# Side chains at the interface of a lysozyme minibinder

The target is a lysozyme from Hyphomicrobiales.

Target sequence: MRKISTEGLALIKQWEGLRLNAYKDAIGVWTIGYGHTNTAGKPFVCEGMTITEKQAEELLRQDLRQFENAVERAVTVSLTNEQFAALVSFCYNVGTDAFCNSTLLKKLNSGEY

Starting binder sequence: SRERELARRLAKVFRRLGADVATEEIALAAIRDGGKILRKYIAAFSMIGVSEERFFRALREAP

Structure prediction before any mutation:
Amino acid sequence: MRKISTEGLALIKQWEGLRLNAYKDAIGVWTIGYGHTNTAGKPFVCEGMTITEKQAEELLRQDLRQFENAVERAVTVSLTNEQFAALVSFCYNVGTDAFCNSTLLKKLNSGEY
Amino acid sequence: SRERELARRLAKVFRRLGADVATEEIALAAIRDGGKILRKYIAAFSMIGVSEERFFRALREAP
Repeated sequence: MRKISTEGLALIKQWEGLRLNAYKDAIGVWTIGYGHTNTAGKPFVCEGMTITEKQAEELLRQDLRQFENAVERAVTVSLTNEQFAALVSFCYNVGTDAFCNSTLLKKLNSGEY
Repeated sequence: SRERELARRLAKVFRRLGADVATEEIALAAIRDGGKILRKYIAAFSMIGVSEERFFRALREAP
């Protein structure tokens, strides 16, 4: 099973940003670390929650696994490490069902765009 | 509101370019989060030949 490279993780960290104290995102969802929310699973985020940077990275790696798996299964063309990270990050944002059914994925796999 | 109108336009552009299930909620978050979600979408679209320039032109021209 393909995992994001160190370089790819760094890109995702830059895109997500790091917050060690729980906060509400732009639409009011409790968030911590590199974008961990209750939708991603445990631990659940609440007001006053704090984590370390090491914990934030561990959470990010855990949260990304299902999306790494989804991208690896769904994409039939070769991906560089940066391309893999970009699609994993996209899949993380839109959800696996949305990614797998997207016209973007169909175009990518067909090479016709 | 202006923000909601931009979110509707952005979601439409996302869907047109291949993110078929992009919602106005996702687009609204992309507007409000300092561009983090937007950069992810642009990176994904670049993989299927949509340049950043084409993306912003599509957004500017969306009804």

All structures and outcomes here are computed predictions, not laboratory measurements.

## The end of the third helix

Problem: How does I48L affect the binder's recognition of the target?

Solution: Predicted recognition suffers greatly. In the starting design, Ile48 of the binder's third helix rests against target Leu104, Lys107, Leu108 and Tyr113. With leucine, the binder cannot be placed reliably. Leucine is similarly hydrophobic but branches farther from the backbone, so shape probably matters here.

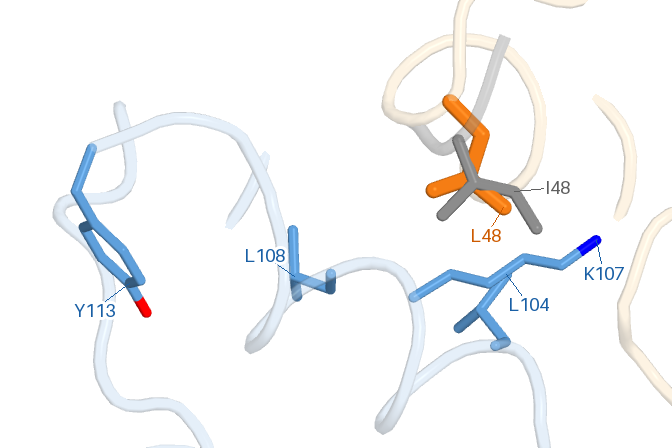
I48L near target Leu104, Lys107, Leu108 and Tyr113, with the old side chain gray, the new one orange and target residues blue. These views use one predicted model apiece and draw its polar contacts as dashes; the text follows the consensus of the predictions, so the two can differ.

Problem: Suppose I48E is introduced instead. What happens to binding?

Solution: It is predicted to weaken sharply, and no dependable pose emerges. Glutamate would bring a charge against target Leu104 and Leu108, where losing its surrounding water is probably costly. The binder keeps Ile48.

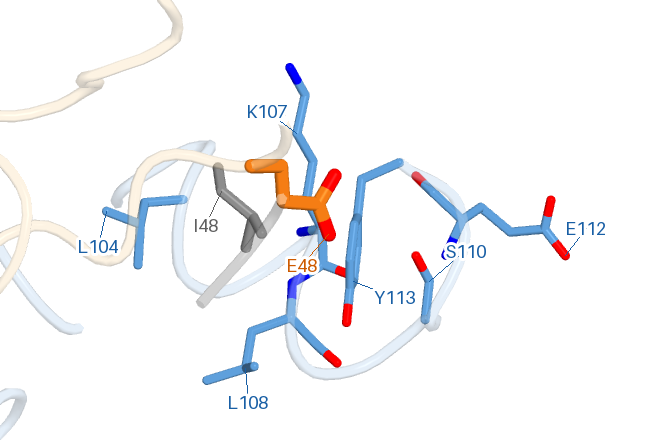
I48E laid onto the earlier pose, near target Leu104, Lys107, Leu108 and Tyr113.

Problem: Evaluate M47V: better binder, worse binder, or equivalent?

Solution: A far better binder, by prediction. Binder Met47 touches target Gln83, Leu87 and Leu108 and makes a backbone hydrogen bond to Tyr113. Valine keeps the packing without that bond. Elsewhere, binder Arg39 meets target Trp15, while binder Arg32 and Ile37 stop packing against target Ala26 and Asn93, respectively. A shorter, less flexible side chain may settle more easily into this patch. This variant becomes the best design so far.

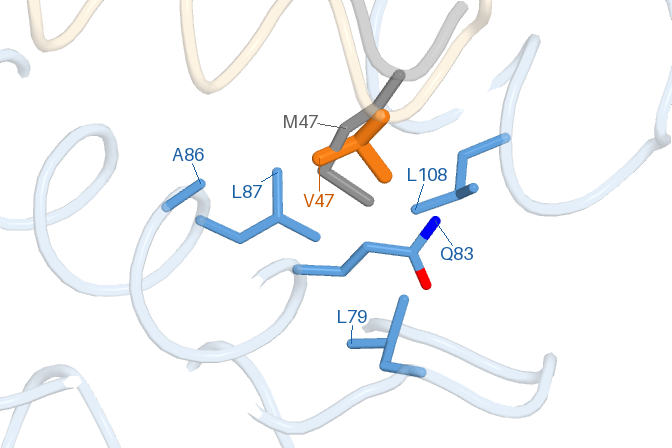
M47V beside target Leu79, Gln83, Ala86, Leu87 and Leu108.

## The first helix and the adjoining loop

Problem: What does D20Y do to recognition of the target?

Solution: Modelled recognition suffers badly. Asp20, in the binder's loop, lies against target Ser102 and Thr103 and hydrogen-bonds to both the backbone and side chain of Thr103. Tyrosine touches target Asn101 and Ser102 but loses those bonds, and binder Arg39 leaves target Trp15. A bulky ring apparently cannot stand in for a compact hydrogen-bond acceptor.

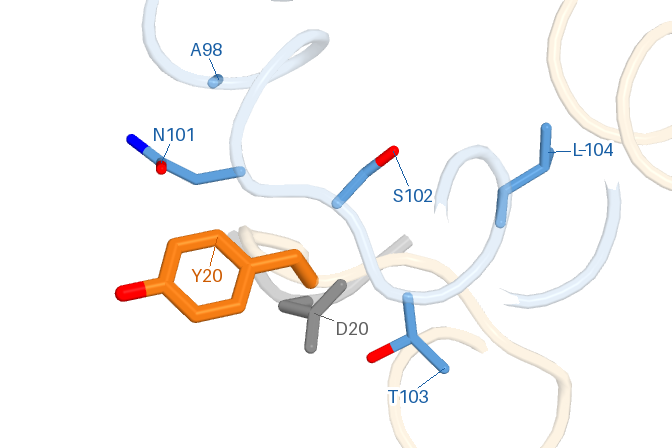
D20Y with target Asn101, Ser102 and Thr103.

Problem: Suppose D20L and A44I are introduced together. How does binding respond?

Solution: It is expected to weaken greatly, and the binder's placement becomes uncertain. Leucine cannot reproduce Asp20's side-chain bonds to target Thr103, while isoleucine adds bulk where Ala44, in the third helix, meets target Phe90. Either could be responsible, and neither is kept.

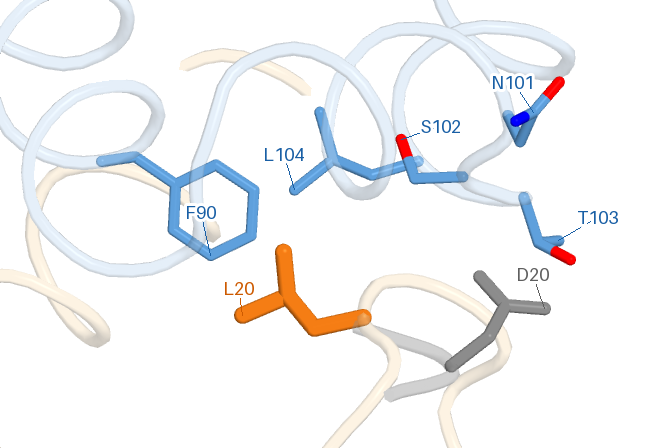
D20L laid onto the earlier pose, near target Ser102, Thr103 and Leu104.

Problem: Does R16E make a better, worse or equivalent binder?

Solution: About equivalent, in the prediction. Position 16 of the binder's first helix only grazes target Lys107, whether it holds arginine or glutamate, which may be why reversing its charge matters so little. The best design so far still carries only M47V.

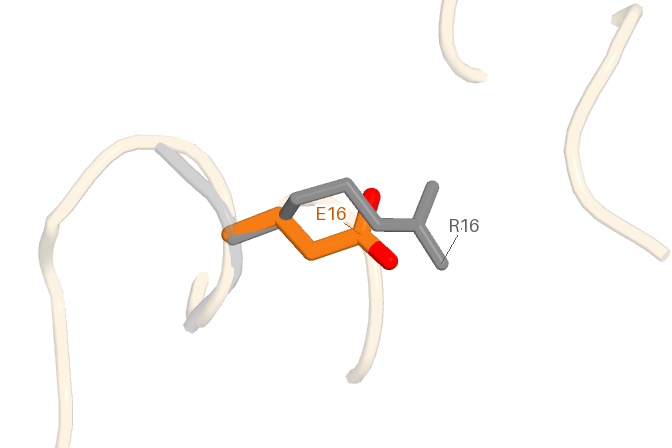
R16E, with no target residue close enough to be drawn.

## Along the binder's helices

Problem: I wonder how A43L affects recognition of the target. What changes?

Solution: Predicted recognition suffers. Binder Ala43, in the third helix, sits against target Trp15. Leucine also touches that ring, but binder Arg39 and Lys40 both lose contact with it. The larger side chain seems to keep its neighbours away, and alanine stays.

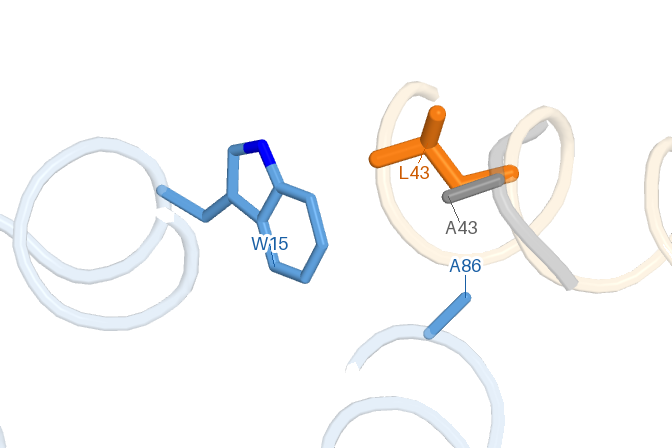
A43L beside target Trp15 and Ala86.

Problem: Suppose the binder receives V47H. What happens to its binding?

Solution: It is predicted to fall steeply, with no trustworthy model of the complex. Binder Val47 nestles against target Gln83, Leu87 and Leu108. Histidine's polar ring probably fits poorly in a patch that accepts methionine and prefers compact valine, which is retained.

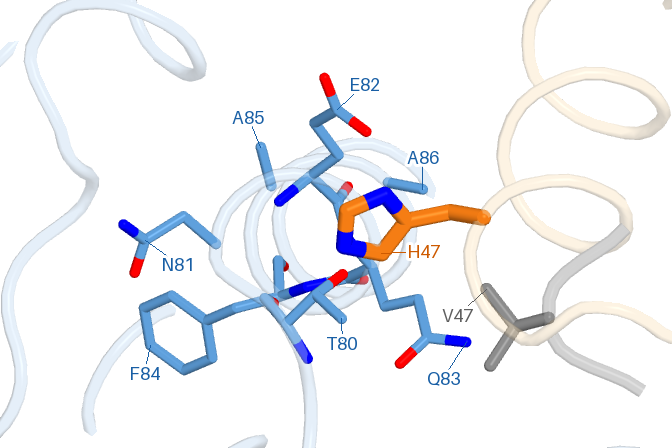
V47H laid onto the earlier pose, with target residues Thr80 through Ala86.

Problem: Evaluate R16E together with A29R: better, worse, or equivalent?

Solution: A better binder, as modelled. Ala29, in the binder's second helix, has no consistent target contact, whereas arginine reaches Ile27 in a target loop, plausibly using the hydrocarbon stretch of its long side chain. Binder position 16 loses its faint contact with target Lys107. Since R16E alone changes little, A29R is the likelier source of the gain, although the two could cooperate. Both are carried forward.

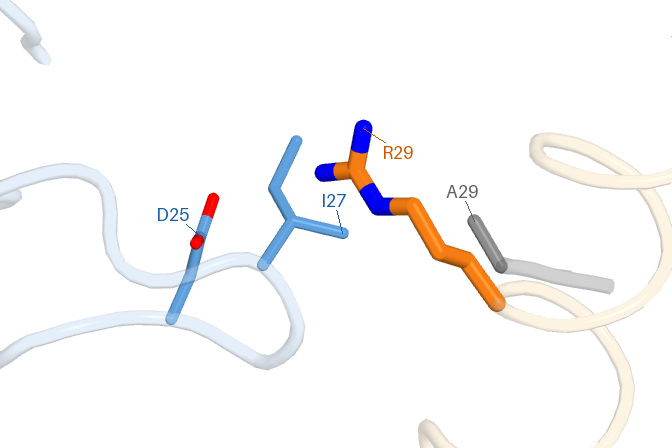
A29R near target Asp25 and Ile27.

Problem: How well does the binder recognise the target with K40R?

Solution: Less well than the best design so far, by prediction. Lys40, in the binder's third helix, touches target Trp15 and forms a salt bridge with target Glu16. Arginine keeps both and also reaches target Ser89 and Asn93, so the contacts do not explain the decline. Lysine remains.

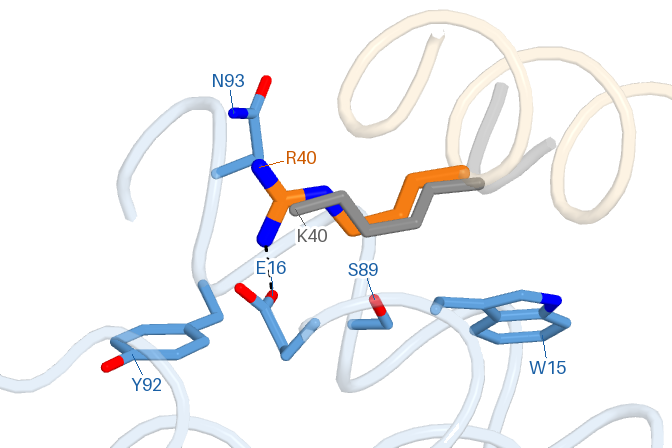
K40R among target Trp15, Glu16, Ser89, Tyr92 and Asn93.

## The loop and the middle of the third helix

Problem: Suppose V21H is introduced. What becomes of binding?

Solution: It is expected to improve. Valine and histidine at this binder loop position both lean on target Ala98. Elsewhere, binder Lys40 gains contact with target Asn93, while binder Tyr41 loses its hydrogen bond to that residue. The interface may settle a little differently, but the cause of the gain is unclear. V21H joins the best design so far.

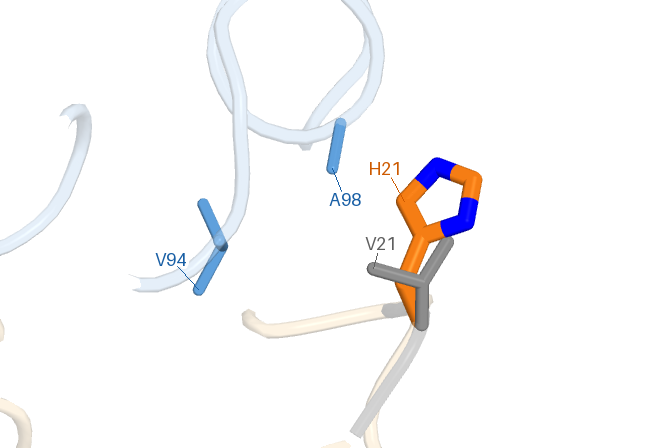
V21H beside target Val94 and Ala98.

Problem: Is a variant with H21F and F45N better, worse, or equivalent?

Solution: Far worse in predicted binding, with no reliable pose. Phenylalanine removes the polar groups of binder His21 beside target Ala98. Asparagine replaces the third-helix ring of Phe45, which lies against target Leu104, with a small polar amide. Lost hydrophobic packing is a plausible cause, but this variant cannot separate the replacements, and both are dropped.

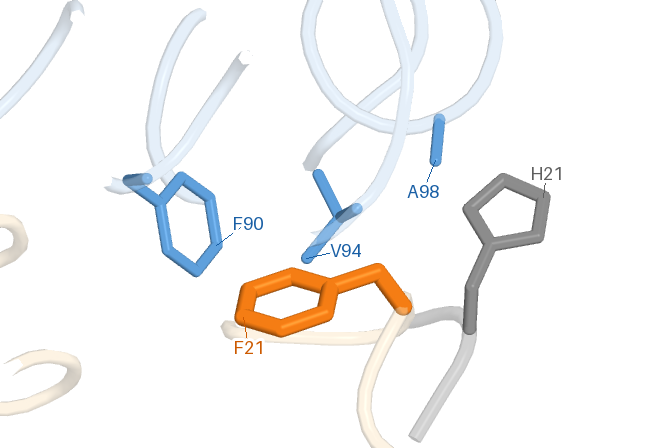
H21F laid onto the earlier pose, near target Phe90, Val94 and Ala98.

Problem: What is the effect of A44L on recognition?

Solution: Computed recognition suffers severely. Binder Ala44 touches target Phe90, and leucine extends to Leu87 and Leu104 as well. Binder Glu16 and Ile48 gain contacts with target Lys107, and binder Lys40 trades packing against target Asn93 for a hydrogen bond. However, binder Gly18 loses its backbone bond to target Thr103, and binder Arg39 leaves target Trp15. The extra bulk may lever the binder out of position, so Ala44 stays.

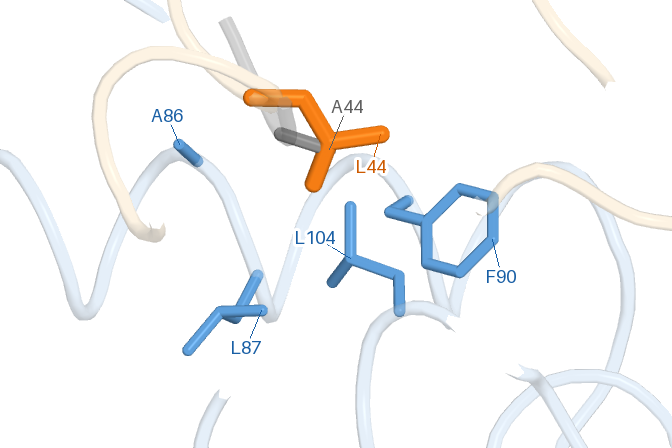
A44L among target Ala86, Leu87, Phe90 and Leu104.

Problem: Suppose F45S is made on its own. What happens to binding?

Solution: It is predicted to weaken drastically, leaving the bound arrangement uncertain. Serine is probably too small and polar to cover target Leu104 as binder Phe45 does. The replacement is not kept.

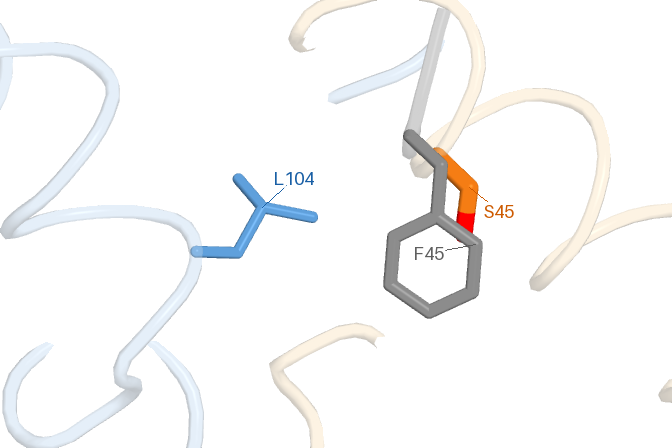
F45S beside target Leu104.

Problem: Evaluate G18L with Y41I: better binder, worse binder, or equivalent?

Solution: A much worse binder, by prediction, and one that cannot be placed with confidence. Gly18, in the binder's loop, makes backbone-to-backbone hydrogen bonds with target Thr103 and Leu104, while third-helix Tyr41 rests on target Phe90. Leucine may obstruct the loop's close approach, and isoleucine removes an aromatic ring. Their separate effects are unknown, and neither is carried forward.

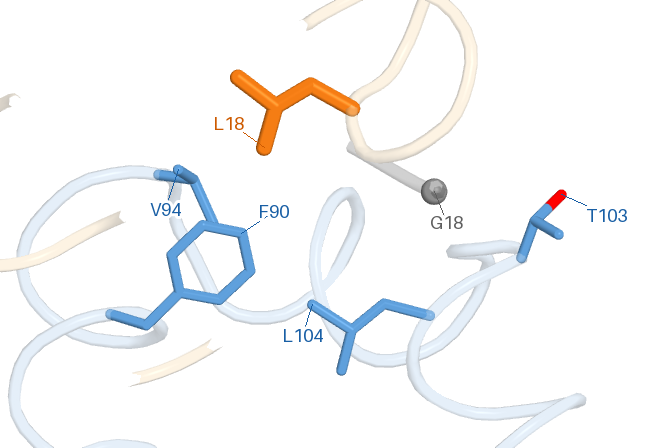
G18L laid onto the earlier pose, near target Phe90, Val94, Thr103 and Leu104.

Problem: How does F45Y change recognition of the target?

Solution: Predicted recognition suffers greatly. Tyrosine keeps binder Phe45's contact with target Leu104 and adds Phe90, while binder Ile48 picks up target Lys107. Yet binder Gly18 loses its backbone bonds to target Thr103 and Leu104, and binder Asp20 parts from target Ser102. The added hydroxyl appears to displace the neighbouring loop, and phenylalanine stays.

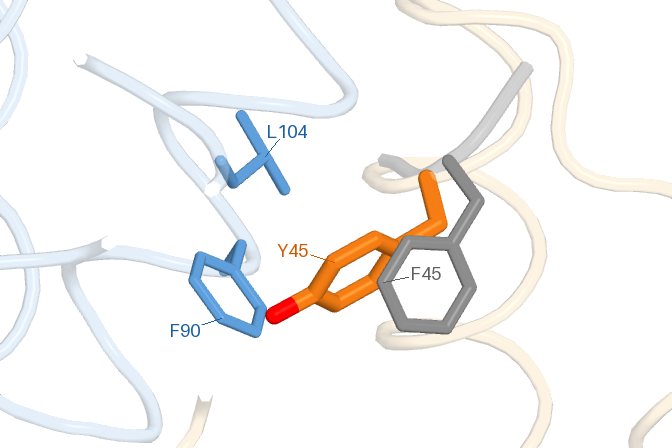
F45Y beside target Phe90 and Leu104.

## The interface as a whole

The best design overall carries R16E, V21H, A29R and M47V. It is predicted to bind far better than the starting design, and its interface is modelled with confidence.

Final sequence: SRERELARRLAKVFRELGADHATEEIALRAIRDGGKILRKYIAAFSVIGVSEERFFRALREAP

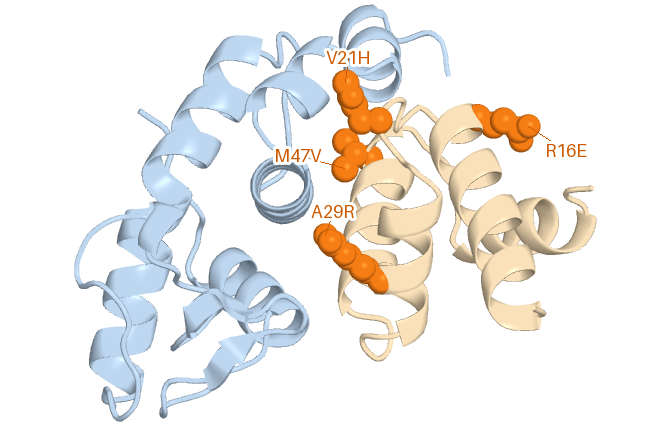
The final complex, with the target pale blue, the binder pale orange and side chains that differ from the start as orange spheres.

The predictions favor a third helix with closely fitted hydrophobic side chains: compact Val47 against target Gln83, Leu87 and Leu108, Ile48 against target Leu104, Leu108 and Tyr113, and Phe45 against target Leu104. Binder positions 43 and 44 do best as small alanines facing target Trp15 and Phe90, rings also touched by binder Arg39 and Tyr41, respectively. Lysine is preferred to arginine at position 40 for the salt bridge to target Glu16.

In the binder's loop, the favored design keeps Gly18 and Asp20 hydrogen-bonded to the target's Thr103–Leu104 segment and places histidine at position 21. Arginine at binder position 29 seems helpful, although its contact with target Ile27 is not among those of the final interface.

The predictions disfavor the polar or charged replacements tried at binder positions 45, 47 and 48, added bulk at 43 and 44, and even the conservative I48L and F45Y. Extra packing appears to be a poor trade when it costs the loop its hydrogen bonds.